Biochemist: The target is the sulfur carrier subunit of molybdopterin synthase from Planctomycetota, or possibly one domain of it: MVVQVLLFGPQARLVGSPSLPVEILEDRITAARVLATLAESVPQLAASLPASRLAVNHEFAESHTPIKPGDEVALIGMVSGG

The starting design is a 63-residue minibinder: MKLSKKQRKELEKIKIRDVVDLHKFIEKNELDKEEVEEIMEIVKGNPEIYEALRFYHEYYFGQ

Modelled complex:
């Protein structure tokens, strides 16, 4: 399954694109799996990903939130707690 | 610069818990650092949204 992940602001600038395709070979995928794949394959995002979250269909996702074909997925950069 | 009257009306139509639409609004309107600060004040009661906009604010406008 290929998930198109929307990017904003500093993360889109670092990658040079408003979105990234993320290919996951599993049939059932979660938000945590998408984040792990980004961390493995997109070194430009490595510094910000640990604090980042996914939004699925405009709502912040939990680690086990399933991702289905047709879902809108966005990466949301966040400041880790101070 | 402060948000215009038109931009404020558009912002009021966005659910302030919709982090994706807030990011799209910021980029559609090419908002500057001070305008993003204004949105951050509006959403400061929602910690997840606030921390997302704080990331945008701290790392996007420092170039």

Where does it sit?

Structural biologist: The structures and binding outcomes are all computed, not measured. The binder's second helix lies against target F8, H58, F60 and I76. Its fourth helix reaches target R53, the stretch from F8 to Q11, and the loop from G77 to V79. Each step mutates the best binder so far, the reference.

Biochemist: What is the expected outcome of D21G+E27D+A52S+Y59M?

Structural biologist: Likely comparable to the reference, which stays. The shorter D27 still hydrogen-bonds to the target's G9 backbone but stops resting against F8. M59 covers target P10 as tyrosine did, and positions 21 and 52 remain marginal contacts. Binder R17 gains a salt bridge to target E59, perhaps offsetting losses.

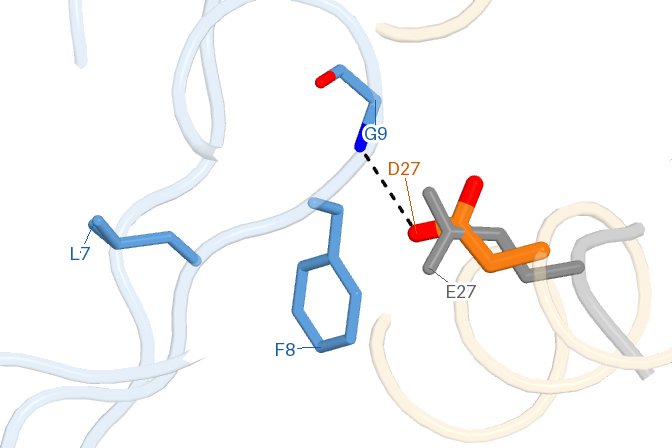
E27D beside target L7, F8 and G9, with the old side chain gray, the new one orange and target residues blue. Each close-up shows one of several predicted models, with close polar atoms joined by dashes; the description keeps to bonds found in a majority of the models.

Biochemist: Would V20H+H23F disrupt binding?

Structural biologist: Yes, predicted binding is severely disrupted. In the reference, V20 meets target H58, and H23 lies against target F8 and I76. Bulkier rings may crowd this patch, but the variant cannot be placed reliably.

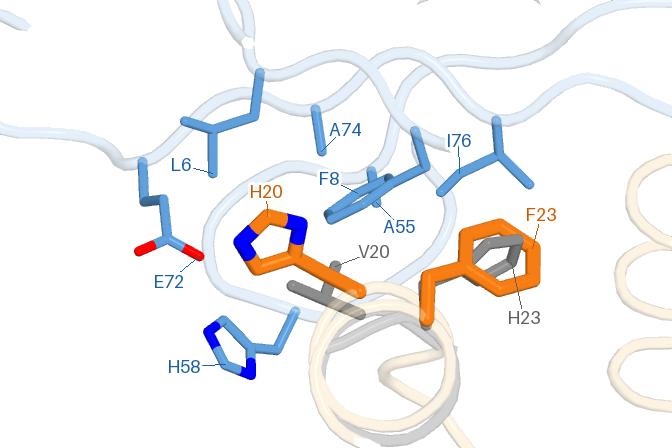
V20H+H23F laid onto the earlier pose, near target F8, H58 and I76.

Biochemist: Does K24R+I49V bind more tightly than the reference?

Structural biologist: Yes, it is predicted to, and it becomes the reference. R24 keeps lysine's contact with target F8 and salt bridge to E72, adding a hydrogen bond to H58. The smaller V49 only grazes target F60. Binder R17 pairs with target E59, and binder V19 gains a backbone hydrogen bond with H58. Neither mutation can take sole credit.

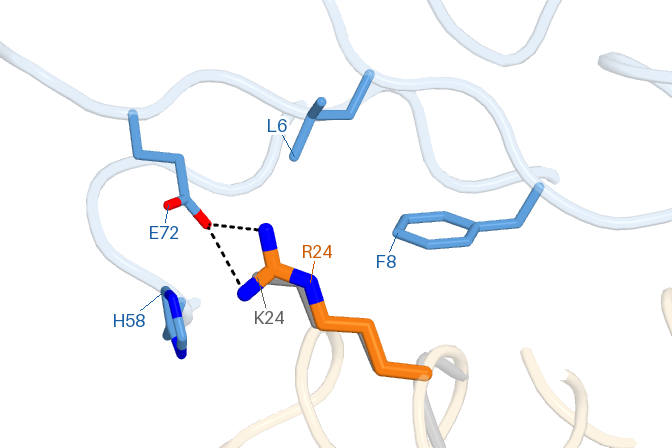
K24R among target L6, F8, H58 and E72.

Biochemist: In what direction, if any, would D21G+R24K+R54Q+Y59N move binding?

Structural biologist: Upward in the prediction, so this is the new reference, with I49V retained. Restoring lysine gives up the hydrogen bond to target H58, so that bond seems dispensable. G21 remains peripheral, while Q54 and N59 keep their predecessors' contacts with target V79 and P10. New packing of binder V20 on target F8, and binder E51 on V79, may contribute.

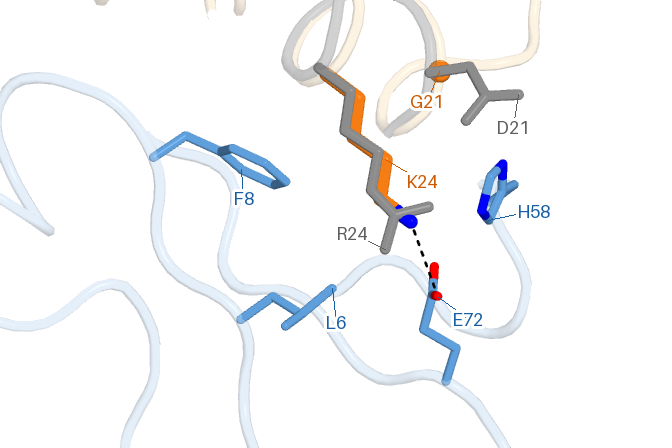
R24K and D21G near target F8, H58 and E72.

Biochemist: How does V19W+N59I compare in affinity?

Structural biologist: Its predicted affinity falls far short, with no dependable pose. The reference's V19 nestles against target F60 and I76, where tryptophan may not fit, though the mutation beside target P10 could also matter.

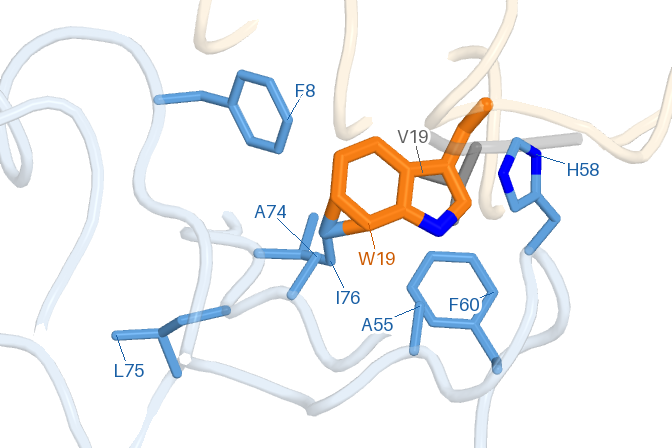
V19W near target H58, F60 and I76.

Biochemist: What should we expect from H23N+Q54L+F55Y+E58I?

Structural biologist: Likely similar binding, so the reference stands. N23 keeps target F8 but loses I76. L54 still meets target V79, which position 58 only brushes. Y55 preserves phenylalanine's contacts with target P10, Q11, G77 and M78, losing S48, which suggests another aromatic ring can serve here.

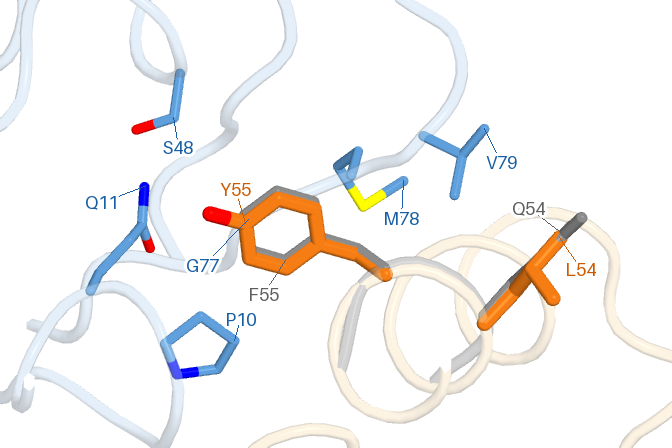
F55Y and Q54L with target P10, Q11, M78 and V79.

Biochemist: Would E27D+F55Q+E58D+Q63M disturb binding?

Structural biologist: Yes, modelled binding suffers greatly. F55 spans two target segments, whereas Q55 lies only along G77 to V79, leaving P10 and Q11. D27 scarcely reaches target F8 and G9, and positions 58 and 63 lose their faint contacts. E27D was tolerated in an earlier combination, so I suspect the missing ring.

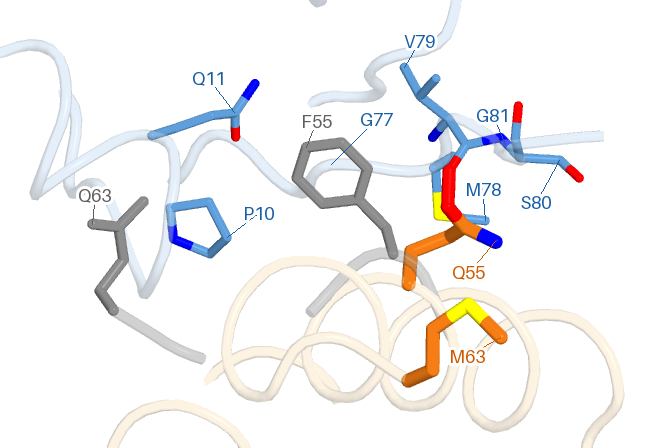
F55Q and Q63M with target P10, Q11 and G77 to G81.

Biochemist: Is F55K+Y56F a tighter binder?

Structural biologist: No, binding is predicted to be far weaker. K55 also leaves target P10 and Q11, settling along M78 to S80. Y56 rested on target F8, G9 and P10, but F56, lacking the hydroxyl, only skims F8 and G9. Both mutations may loosen the hold around P10.

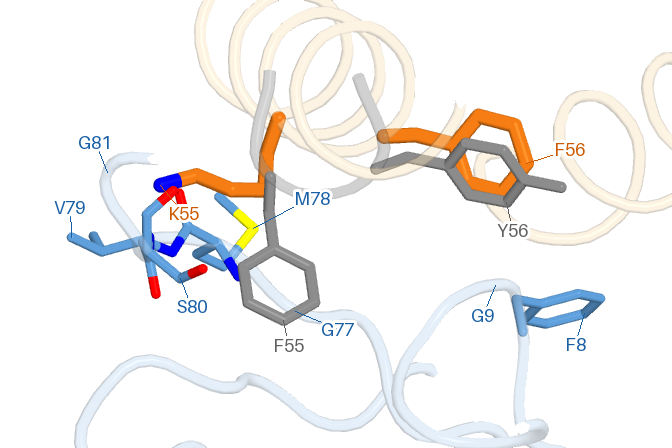
F55K+Y56F with target F8, G9 and G77 to G81.

Biochemist: Which way would A52D+Y56R move binding?

Structural biologist: Sharply downward in the prediction, leaving the pose uncertain. A52 sits just off target F60, I76 and M78, and Y56 covers target F8 to P10. These largely nonpolar surroundings probably accommodate charges poorly.

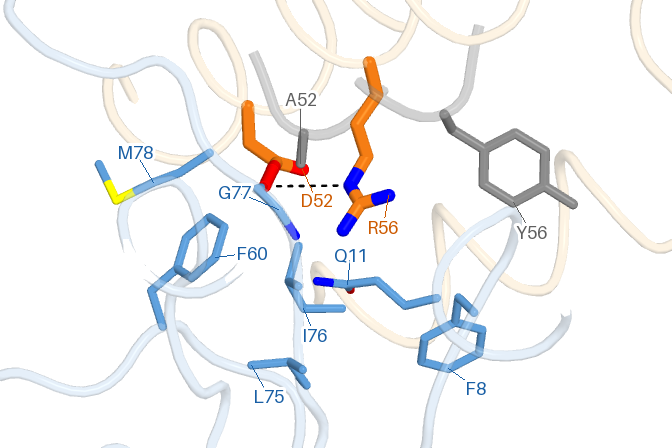
A52D+Y56R near target F8, F60, I76 and M78.

Biochemist: How does G21K+F55T+Y56Q+Q63S measure up to the reference?

Structural biologist: It is expected to fall far short, and no reliable placement emerges. Binder G21 and Q63 hardly touched the target, so replacing both rings around target P10 with smaller polar groups is the likelier cause.

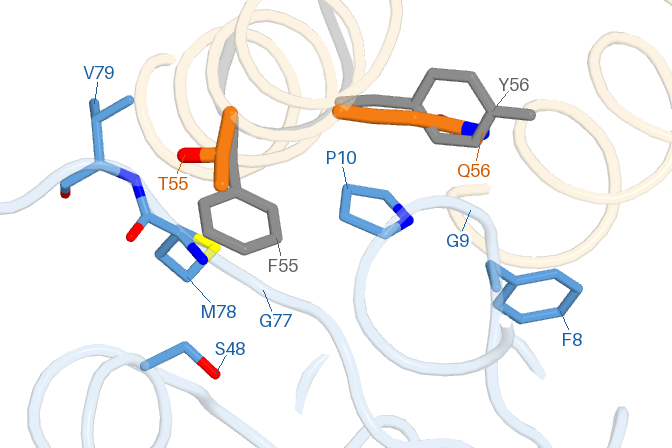
F55T and Y56Q laid onto the earlier pose, near target F8, P10 and M78.

Biochemist: What is the outlook for A52V+Q54N?

Structural biologist: Likely much impaired. V52 presses on target I76 and M78, which alanine only grazed, while the shorter N54 and binder E51 lose their packing on target V79. Binder R17 also loses target E59. Added bulk might wedge the helix away, so a new contact need not be a gain.

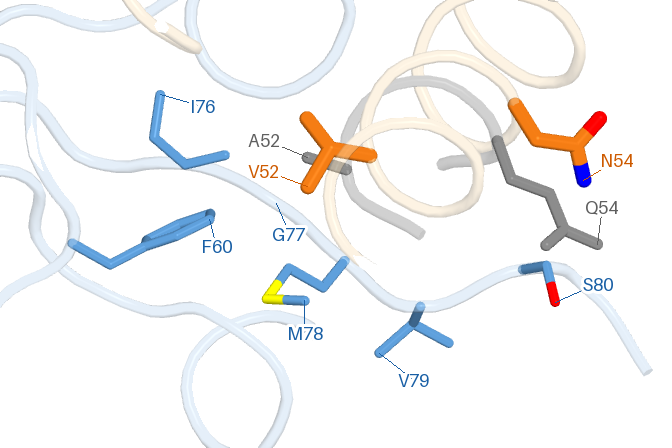
A52V+Q54N beside target I76, M78 and V79.

Biochemist: Would V20F+H23S+E48D+E58A disrupt binding?

Structural biologist: Yes, heavily, according to the prediction. Without a trustworthy pose, I can only reason from the old contacts. F20 may crowd target F8 and H58, S23 may be too small to reach F8 and I76, and shortening E48 could strain its salt bridge to target R53. Binder E58 was peripheral.

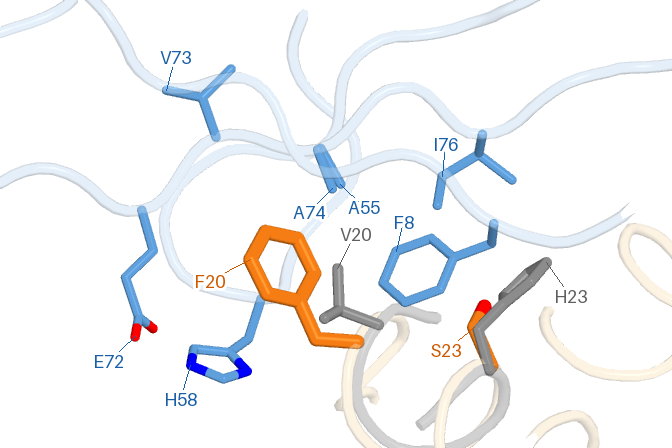
V20F and H23S near target F8, H58 and I76.

Biochemist: Does V19A+H23I+E27W+Y60E bind more tightly?

Structural biologist: No, computed binding is much weaker. A19 loses target I76 and the backbone bond to H58, although I23 keeps histidine's partners. W27 gives up target F8 and the hydrogen bond to G9. E60 forms a salt bridge with target R13 but abandons G9 and P10. The new charge pair apparently cannot cover these losses.

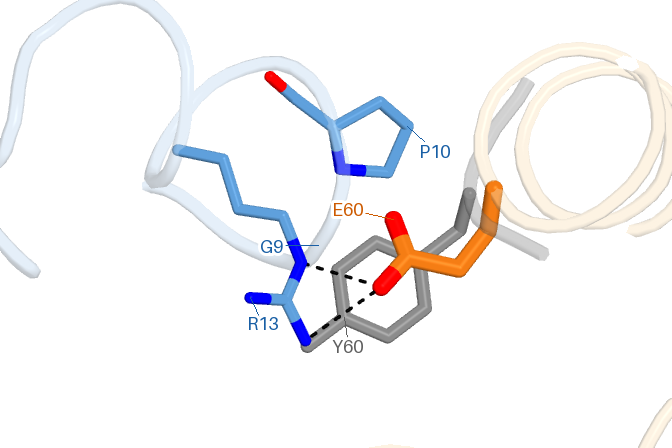
Y60E beside target G9, P10 and R13.

Biochemist: In what direction would E48M+A52L shift binding?

Structural biologist: Steeply downward, as modelled, with no clear docking position. E48 lay against target F60 and paired with R53, a salt bridge methionine cannot make. Leucine may also overfill alanine's space near target I76 and M78.

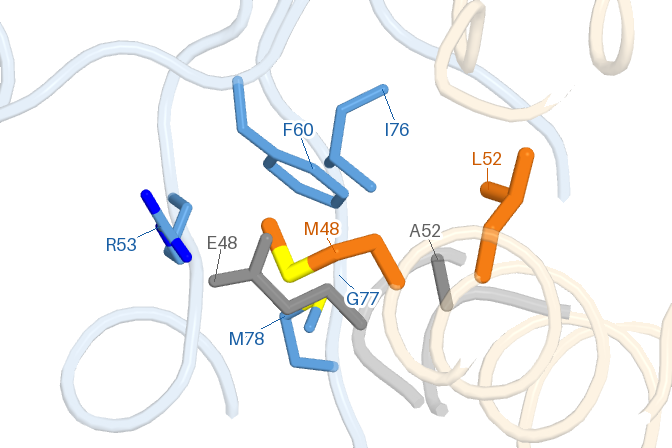
E48M+A52L laid onto the earlier pose, near target R53, F60, I76 and M78.

Biochemist: How does D18Y+G21Q+E27R+E51Q compare with the reference?

Structural biologist: It trails far behind in predicted affinity. Y18 loses aspartate's hydrogen bond to target H58, and neither it nor Q21 holds a steady contact. Neighbouring binder R17 and V19 lose their salt bridge and backbone bond, suggesting this stretch shifts. R27 bonds to the target backbone at L7 instead of G9. Q51 keeps its backbone bond to target V79 but leans on S80.

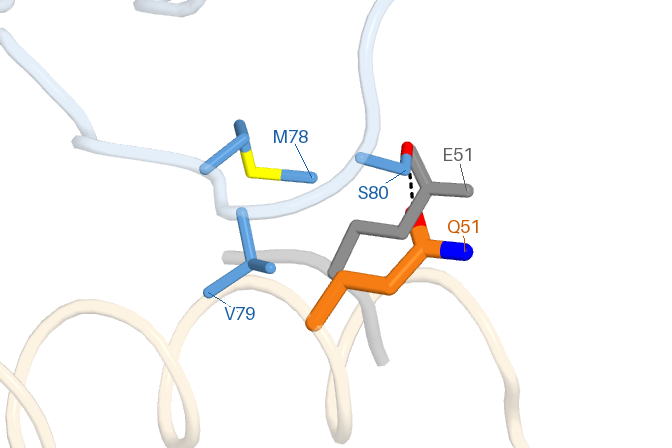
E51Q beside target M78, V79 and S80.

Biochemist: What outcome is expected for D18S+V20H?

Structural biologist: Likely greatly impaired, with the pose unresolved. Both original residues touch target H58, and V20 also meets target F8. Serine may miss aspartate's hydrogen bond, and histidine may again be too large.

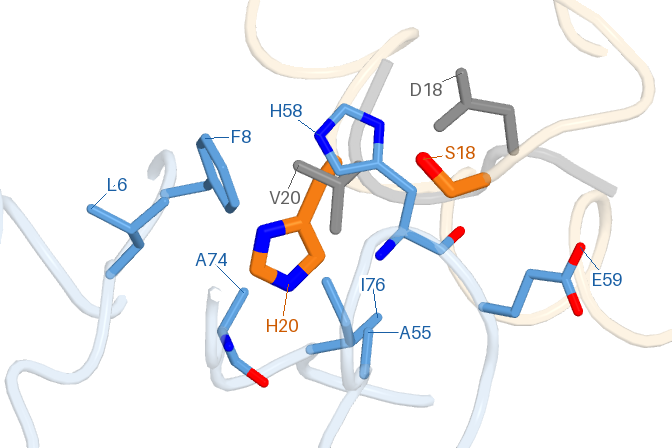
D18S+V20H laid onto the earlier pose, near target F8, H58 and E59.

Biochemist: Would V19M+V20R interfere with binding?

Structural biologist: Yes, predicted binding drops greatly, and the binder sits differently. M19 touches target E72 instead of H58, F60 and I76, while R20 loses F8 and H58 and finds no steady partner. Long side chains seem unable to replace these compact valines.

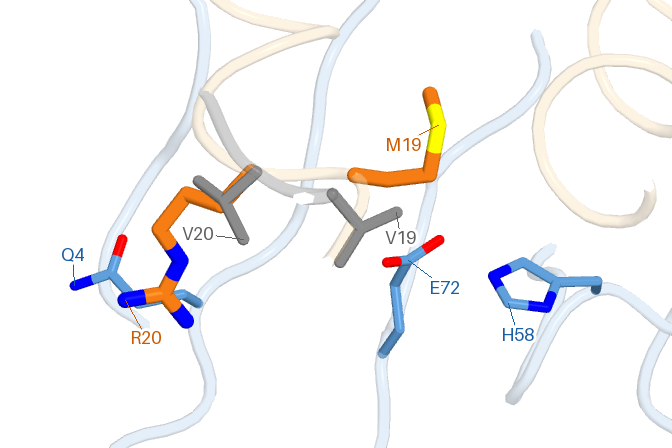
V19M+V20R near target Q4, H58 and E72, with the old binder laid onto the new pose.

Biochemist: Which design is best overall?

Structural biologist: The reference from the fourth step, which differs from the start by D21G+I49V+R54Q+Y59N. It is predicted to bind far better than the start, with a confidently modelled interface: MKLSKKQRKELEKIKIRDVVGLHKFIEKNELDKEEVEEIMEIVKGNPEVYEALQFYHENYFGQ

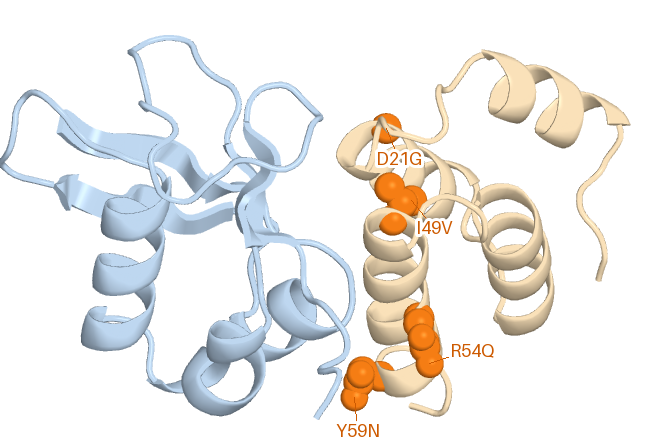
The final complex, with the target pale blue, the binder pale orange and side chains that differ from the start as orange spheres.

Biochemist: What does this target want from a binder?

Structural biologist: The mutations came in groups, so individual preferences are inferred. The predictions favor compact hydrophobic residues at binder 19 and 20, against target F8, H58, F60 and I76, and a small residue at binder 52. Around target P10 they favor aromatics: phenylalanine or tyrosine at binder 55, and tyrosines at 56 and 60.

They also favor keeping the polar links: binder R17, K24 and E48 with target E59, E72 and R53 respectively, binder D18 with target H58, and the backbone bond from binder E51 to target V79. Binder 21, 23, 54 and 59 accept some substitutions. They disfavor extra bulk at binder 19, 20 or 52, a charge at 52, and trading the aromatic rings for polar or charged side chains.